# Substitutions in an antibody Fv against P3H1

The target is prolyl 3-hydroxylase 1 (P3H1) from chicken.

Target sequence: SHLVCRTAIDEKQEGRSDNSHEVHVDNCILNAEALVCVKEPPAYTFRDYSAILYLNGDFEGGAFYFTELDAKTQTAEVQPQCGRAVGFSSGSENPHGVKAVTKGQRCAIALWFTL

Starting Fv, with VH and VL each numbered sequentially: VH: QVQLQQSGPRLVRPSQTLSLTCAISGDSVSSYKATWSWIRQSPSRGLEWLGTTYYRSKWWNDYAVSVKSRITVNPDTSRNQFTLQLNSVTPEDTALYYCARDLFYDFNSKPYYFDYWGQGTLVTVSS VL: QSALTQPASVSGSPGQSITISCTGTSSDVGSYKYVNWYQQHPDKAPKVLLYEVSNRPSGVSSRFSGSKSGNTASLTISGLQAEDQADYHCSSYTSSNTWVFGGGTKLTVL

Computed backbone of the complex, before any changes:
């Protein structure tokens, strides 16, 4: 497991990318232009399932979202809520990211499982 | 605080093997989050990534095509260090050699950047 | 081989903005967001300024910004200062699971 916290740096988000975590895949390295995800070291190829457990909900922004392999076409979104868990397979079927935290601080525990 | 401390000879004769060592403090060479690289710098070629060693369930290496036939990068877990061996050197291998760490960002499966570098070792290849 | 192309030198006066380009291919800059910029002062190791095209690590001035279009990434330094005089290197991850670097750009502050 791993505790991850992200704090809003500036409500305006000036001069930078808007996401707290850019879109990625947990067990392969995503090439969004070629629409492939390369499952080879140094990626964490041994991860089979992923989960995020939210520890708080007193922040704005920071939504967890899934995309297609293009890292742009959003397919689903999960709003953070204290005690909410999001579970998904770690492979190329679930590219995901986290939108910018615009107020407060988002904290979650990340978990990875190997079968 | 991570530190990378380099050691090795500054003068190597043509056709010999260039050998450098990078000692790590503040992290482990077998860390799942890190890859450990050698990068060299010369006026004619700028920065040039040479090769990497890392532990992902077993030890792996990736090498630049330009040196793949001559390079070996080895970890040494007992001394918490990694080494560069470059065989059959020529004067074109004269360069400032750095070791560096690339840490995967927030445990995600994606490269990050070289966040810690050694102090550099200028190696001259000449007779 | 497919080293990233940077101008050899660029100059500017204090207070001006300058931009350094980094041109690669569809197998590196064109495919990956893993494009980084490093600043290197004389006799020092490179230090990261930007990662993933435009993200600044803690402690890096907001005067440094980055962008990418097609196969070309750009570093912009606004409000140029004397201490910005240094060499600047871009790097990109590649489809061969390796890093490549640009040839470097020497910035002179006039």
């Amino acid at each position: 497991s791993h505790l991850v916290c992200r704090t809003a740096i500036d409500e305006k988000q000036e001069g930078r990318s808007d996401n707290s975590h850019e879109v990625h895949v947990d067990n392969c390295i995503l090439n969004a232009e070629a629409l492939v995800c390369v499952k080879e070291p140094p990626a964490y190829t041994f991860r089979d399932y992923s989960a995020i457990l939210y520890l708080n909900g007193d922040f704005e922004g920071g939504a967890f979202y899934f995309t297609e392999l293009d890292a742009k076409t959003q397919t689903a979104e999960v709003q953070p809520q204290c005690g909410r868990a999001v579970g998904f397979s770690s492979g190329s079927e679930n590219p995901h990211g986290v939108k910018a935290v615009t107020k407060g601080q988002r904290c979650a525990i990340a978990l990875w499982f190997t079968l | 605080q991570v530190q990378l401390q380099q050691s090795g000879p500054r003068l190597v004769r043509p056709s010999q093997t260039l050998s450098l060592t990078c000692a790590i403090s503040g992290d482990s060479v077998s860390s799942y989050k890190a890859t450990w690289s050698w990068i060299r710098q010369s006026p004619s070629r700028g920065l040039e990534w040479l090769g990497t060693t890392y532990y992902r369930s077993k030890w792996w290496n990736d090498y630049a095509v330009s040196v793949k036939s001559r390079i070996t990068v080895n970890p040494d877990t007992s001394r918490n260090q990694f080494t560069l061996q470059l065989n059959s050197v020529t004067p074109e291998d004269t360069a400032l050699y750095y070791c560096a760490r690339d840490l995967f960002y927030d445990f995600n499966s994606k490269p990050y950047y070289f966040d810690y570098w050694g102090q550099g070792t200028l190696v001259t290849v000449s007779s | 081989q497919s080293a990233l192309t940077q101008p050899a030198s660029v100059s500017g006066s204090p207070g001006q903005s300058i931009t350094i380009s980094c041109t690669g291919t569809s197998s590196d800059v064109g495919s990956y967001k893993y494009v980084n910029w490093y600043q290197q002062h004389p006799d020092k190791a490179p230090k990261v300024l930007l990662y993933e095209v435009s993200n600044r690590p803690s402690g890096v001035s907001s005067r440094f910004s980055g962008s990418k279009s097609g196969n070309t990434a750009s570093l912009t330094i606004s409000g140029l200062q004397a201490e910005d005089q240094a060499d600047y290197h871009c790097s990109s991850y590649t489809s061969s699971n390796t890093w490549v670097f640009g040839g470097g750009t020497k910035l002179t502050v006039l």

All structures and binding changes described here come from computation, not from experiment.

## VL tyrosine 32 to glutamine

What happens when a ring in CDR-L1 gives way to an amide?

Prediction: The modelled interaction gets weaker. VL Tyr32 rests against target Asn31, and glutamine may be a poor substitute for that flat surface. The mutant cannot be placed reliably on the target, so the starting Fv remains the working design.

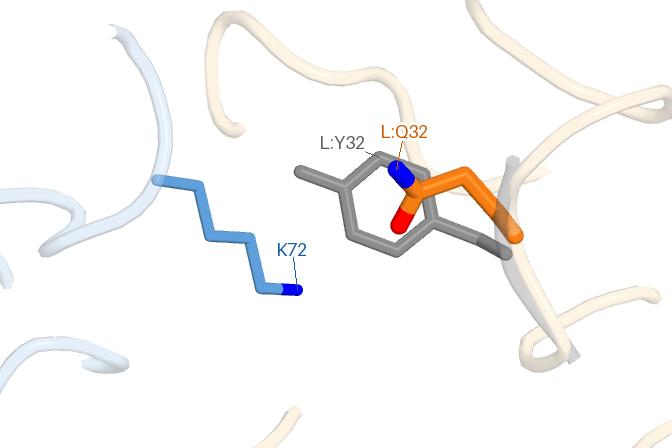
VL tyrosine 32 to glutamine, with the old binder overlaid on the new pose, the old side chain gray, the new one orange and target Lys72 blue. Only one of the repeated predictions is pictured each time, with dashes for its possible hydrogen bonds; the text counts only contacts that most of the models share.

## VH tryptophan 60 to glutamine

How does glutamine fare in CDR-H2?

Prediction: This substitution is predicted to be damaging and is dropped. VH Trp60 lies against target Pro41, a familiar pairing of aromatic ring and proline. Losing it is a plausible cause, though the mutant's own contacts are uncertain.

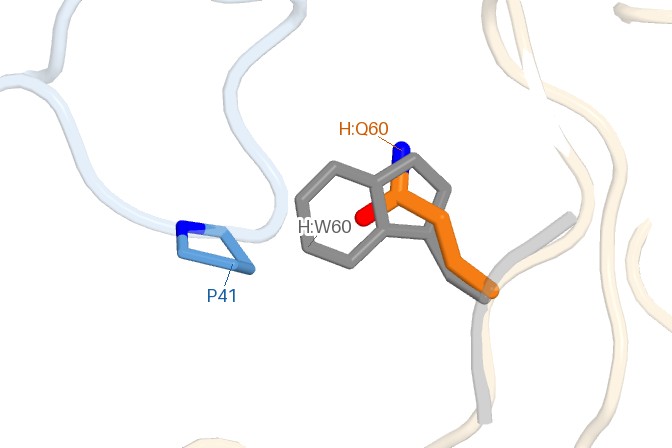
VH tryptophan 60 to glutamine near target Pro41, with the old binder overlaid on the new pose.

## VH phenylalanine 104 to valine

What does a smaller hydrophobic residue do in CDR-H3?

Prediction: The modelled interaction probably gets weaker, so phenylalanine stays. VH Phe104 touches target Pro42 and Tyr44. Valine may be too short to fill that space, but there is no dependable pose to confirm it.

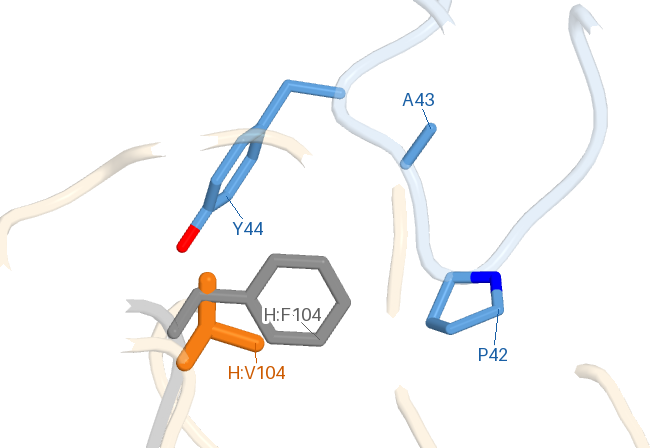
VH phenylalanine 104 to valine beside target Pro42, Ala43 and Tyr44.

## VH tryptophan 60 to tyrosine

Does the kind of aromatic ring matter at this CDR-H2 position?

Prediction: Tyrosine is predicted to be advantageous and enters the working design. It meets target Pro41 as tryptophan does, and elsewhere VL Glu52 gains a contact with target Glu22. The smaller ring may fit the proline more comfortably, although the contacts alone do not show why.

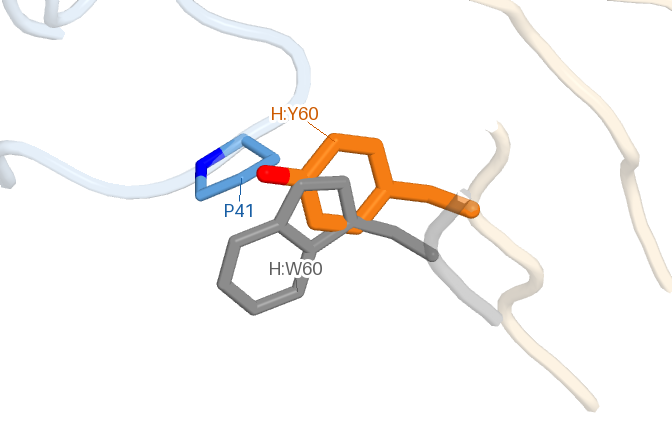
VH tryptophan 60 to tyrosine next to target Pro41.

## VH asparagine 108 to tyrosine

What follows from adding a ring in the middle of CDR-H3?

Prediction: The modelled interaction gets weaker, and the substitution is left out. VH Asn108 hydrogen-bonds to target His21 and His24, whereas tyrosine touches both but bonds only to His21. VH Ser109 and VL Glu52 also lose their packing against target Asp26 and Glu22, respectively. The extra bulk may shift the interface at a cost that a new salt bridge, from VL Lys68 to target Glu33, does not repay.

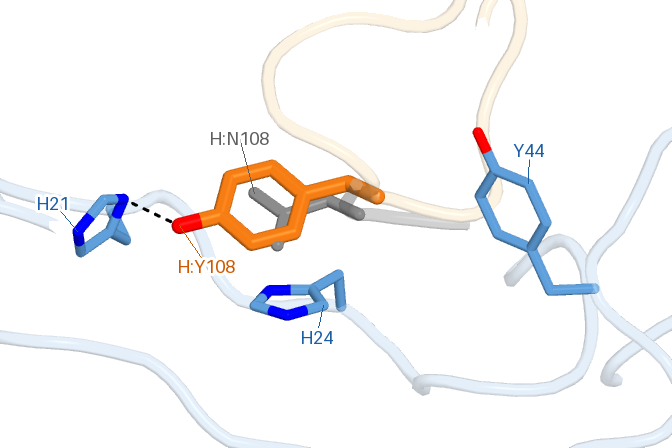
VH asparagine 108 to tyrosine among target His21, His24 and Tyr44.

## VL asparagine 55 to lysine and VL arginine 56 to leucine

What if a positive charge moves one place along CDR-L2?

Prediction: The pair is predicted to be damaging and is not kept. VL Asn55 and Arg56 only graze target Glu22 and Arg16, respectively. In the mutant, VL Lys55 lies against Glu22 and hydrogen-bonds to the backbone of target Ser20, while VL Leu56 finds no lasting partner.

VH Phe104 and Tyr105 gain contacts, but VL Tyr32, Tyr34 and Glu52 lose theirs with target Asn31, Ile29 and Glu22. Those losses may outweigh the gains, and neither substitution can be blamed alone.

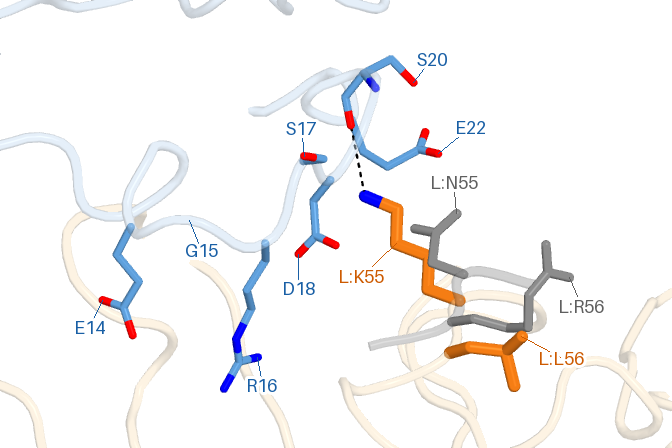
VL asparagine 55 to lysine and arginine 56 to leucine, with target residues including Arg16, Ser20 and Glu22.

## VH arginine 56 to glutamine

How does CDR-H2 respond to a shorter, neutral side chain here?

Prediction: The modelled interaction gets much weaker, so arginine stays. VH Arg56 hydrogen-bonds to the backbone of target Pro42 and presses against Pro42 and Tyr44. The mutant has no clear binding position, perhaps because glutamine lacks the reach to do both jobs.

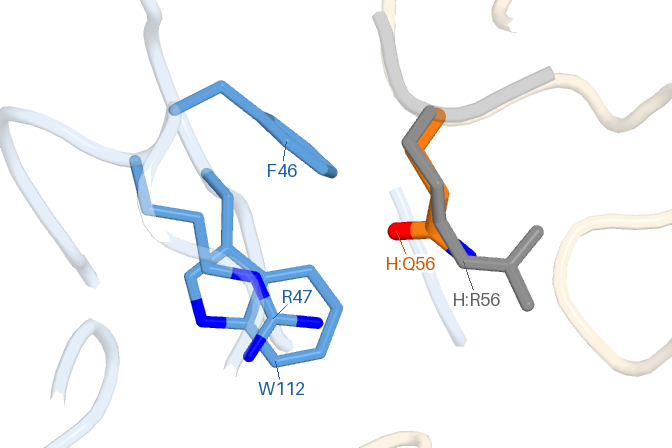
VH arginine 56 to glutamine with target Phe46, Arg47 and Trp112, the old binder superimposed on the new pose.

## VH phenylalanine 107 to arginine

What comes of trading a CDR-H3 ring for a charge?

Prediction: This mutant is predicted to be severely damaging and is set aside. VH Phe107 nestles against target His2, Tyr44 and Trp112, and its backbone hydrogen-bonds to target Arg47. The new contacts are uncertain, but a positive charge probably suits this aromatic patch poorly, especially with Arg47 nearby.

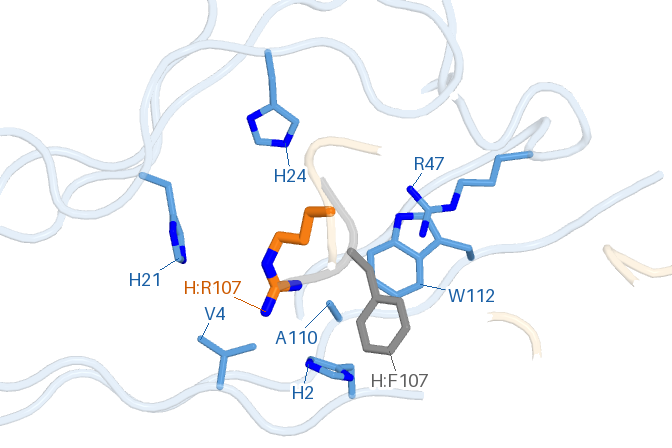
VH phenylalanine 107 to arginine, with target residues including His2, Arg47 and Trp112.

## VH threonine 52 to arginine and VH phenylalanine 104 to tryptophan

What happens when side chains grow in both CDR-H2 and CDR-H3?

Prediction: The modelled interaction gets much stronger, and both substitutions join the working design. VH Thr52 has no consistent target contact, whereas arginine reaches target Pro42. VH Trp104 keeps phenylalanine's contact with Pro42, adds target Ile29 and makes a hydrogen bond from its backbone to target Tyr44. Meanwhile, VH Pro111 and VL Tyr93 lose touch with Ile29. Fuller packing around Pro42 may explain the gain, but the credit belongs to the pair.

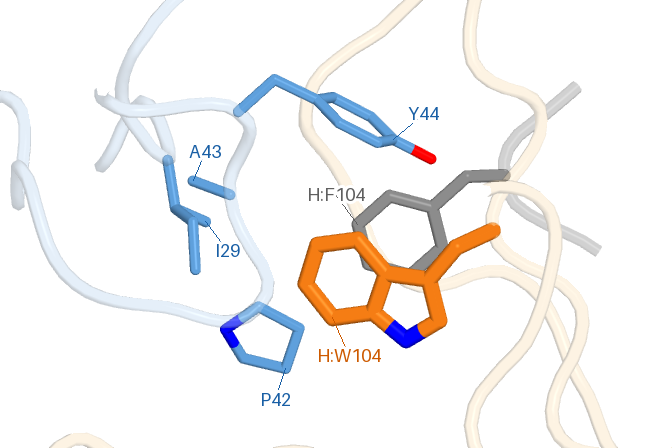
VH phenylalanine 104 to tryptophan with target Ile29, Pro42, Ala43 and Tyr44.

## VH arginine 52 to threonine and VH serine 57 to tryptophan

What if CDR-H2 regains its threonine and takes on bulk further along?

Prediction: Together these are predicted to be highly damaging, and neither is adopted. The mutant removes the arginine that meets target Pro42 and puts a large ring where VH Ser57 only brushes target Phe46. Lost packing or crowding could be responsible, and no trustworthy pose emerges to tell them apart.

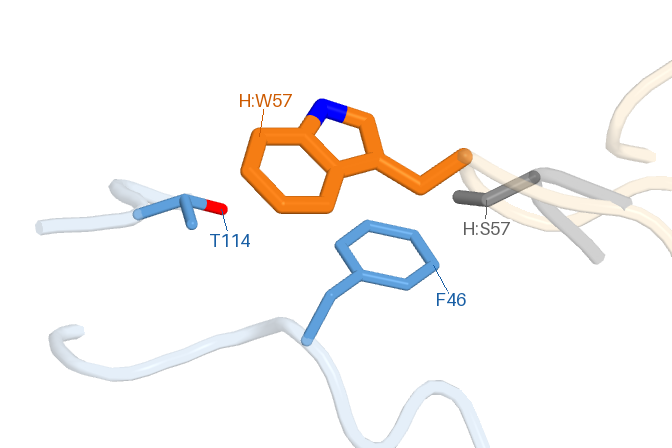
VH serine 57 to tryptophan with target Phe46 and Thr114.

## VH arginine 52 to threonine and VH tyrosine 60 to arginine

How does the same reversion fare with an arginine elsewhere in CDR-H2?

Prediction: The modelled interaction gets far weaker, leaving the working design unchanged. VH Arg52 and Tyr60 cover target Pro42 and Pro41, respectively. Disturbing both proline contacts is a likely cause, though the mutant's placement is uncertain and the two effects cannot be separated.

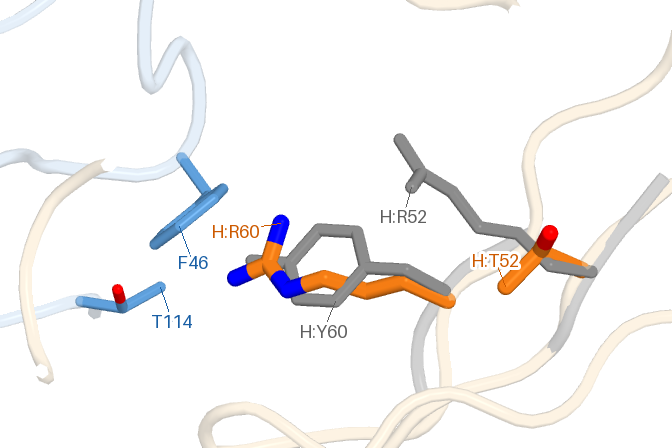
VH arginine 52 to threonine and tyrosine 60 to arginine with target Phe46 and Thr114, the old binder overlaid on the new pose.

## VH tyrosine 60 to isoleucine

What does a branched hydrophobic side chain do in place of this CDR-H2 ring?

Prediction: Isoleucine is predicted to be very damaging, so tyrosine is retained. The ring that lies against target Pro41 is gone, and the mutant finds no convincing pose. Taken with the glutamine result, this suggests that Pro41 favors an aromatic face and that hydrophobicity alone is not enough.

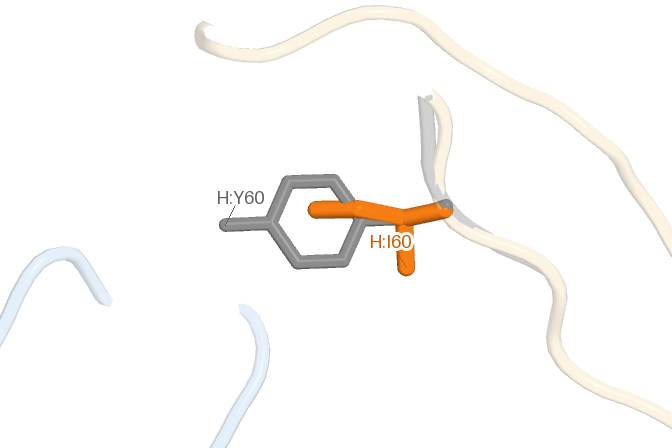
VH tyrosine 60 to isoleucine, with the old binder overlaid on the new pose and no target residue close enough to draw.

## VH asparagine 108 to serine

Does a smaller polar residue in CDR-H3 make a difference?

Prediction: Serine is predicted to be tolerated, with essentially no change, and the working design keeps asparagine. Both residues touch target His24, but the hydrogen bond moves from His24 to target His21. VH Asp106 also gains a bond to His21 and VH Ser109 meets target Asn27, while VH Trp104 loses its backbone bond to target Tyr44. The changes appear to balance.

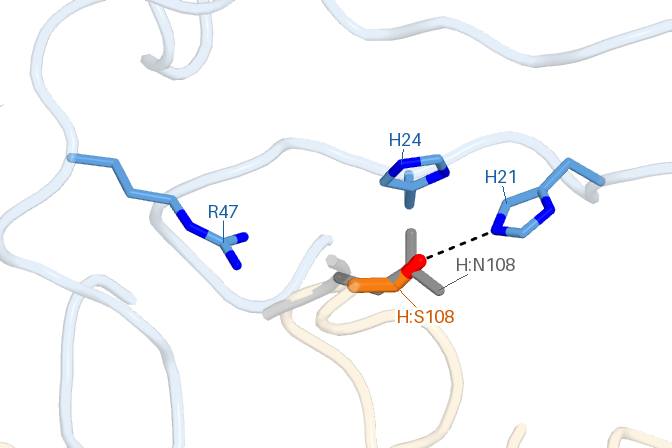
VH asparagine 108 to serine beside target His21, His24 and Arg47.

## VH asparagine 108 to glycine

What if this CDR-H3 side chain is removed altogether?

Prediction: The modelled interaction gets stronger, and glycine is carried forward. It gives up asparagine's hydrogen bond to target His24 and only skims that residue and target Val25, Asp26, Tyr44 and Arg47.

Nearby, VH Tyr105 now hydrogen-bonds to target His21 and rests on His24, and VH Ser109 pairs backbone to backbone with Val25. VH Tyr32 loses contact with target Phe46, and VH Trp104 loses its backbone bond to Tyr44. Glycine's small size and flexibility may let the loop settle in a way that asparagine, serine and tyrosine do not.

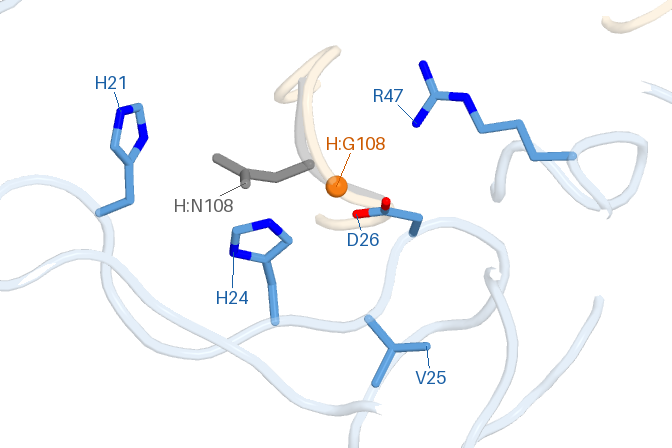
VH asparagine 108 to glycine among target His21, His24, Val25, Asp26 and Arg47.

## The resulting design

The best design in the series carries four VH substitutions: threonine 52 to arginine, tryptophan 60 to tyrosine, phenylalanine 104 to tryptophan and asparagine 108 to glycine. Its predicted binding is much stronger than that of the starting Fv, and its interface is modelled with confidence.

Final sequence: VH: QVQLQQSGPRLVRPSQTLSLTCAISGDSVSSYKATWSWIRQSPSRGLEWLGRTYYRSKWYNDYAVSVKSRITVNPDTSRNQFTLQLNSVTPEDTALYYCARDLWYDFGSKPYYFDYWGQGTLVTVSS VL: QSALTQPASVSGSPGQSITISCTGTSSDVGSYKYVNWYQQHPDKAPKVLLYEVSNRPSGVSSRFSGSKSGNTASLTISGLQAEDQADYHCSSYTSSNTWVFGGGTKLTVL

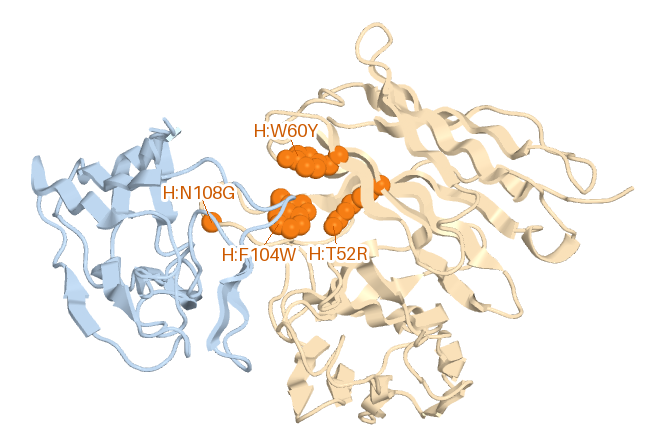
The final complex, with the target pale blue, the binder pale orange and side chains that differ from the start as orange spheres.

## What P3H1 wants from a binder

The predictions favor close packing around the target loop bearing Pro41, Pro42 and Tyr44. That means an aromatic ring at VH 60, preferably tyrosine, and arginine at VH 56 for both packing and a hydrogen bond to the target backbone. VH Arg52 and Trp104 are favored as a pair around Pro42.

In CDR-H3, they favor phenylalanine at VH 107, which in the final design sits against target His2, Val4, Ala110 and Trp112. Glycine is preferred at VH 108, with its neighbors supplying the hydrogen bonds. VL Tyr32 adds a ring against target Ile29, Leu30 and Asn31.

The predictions argue against non-aromatic replacements at VH 60, VH 107, VL 32 and probably VH 104. They also disfavor shortening VH Arg56, adding bulk at VH 108 and combining lysine at VL 55 with leucine at VL 56.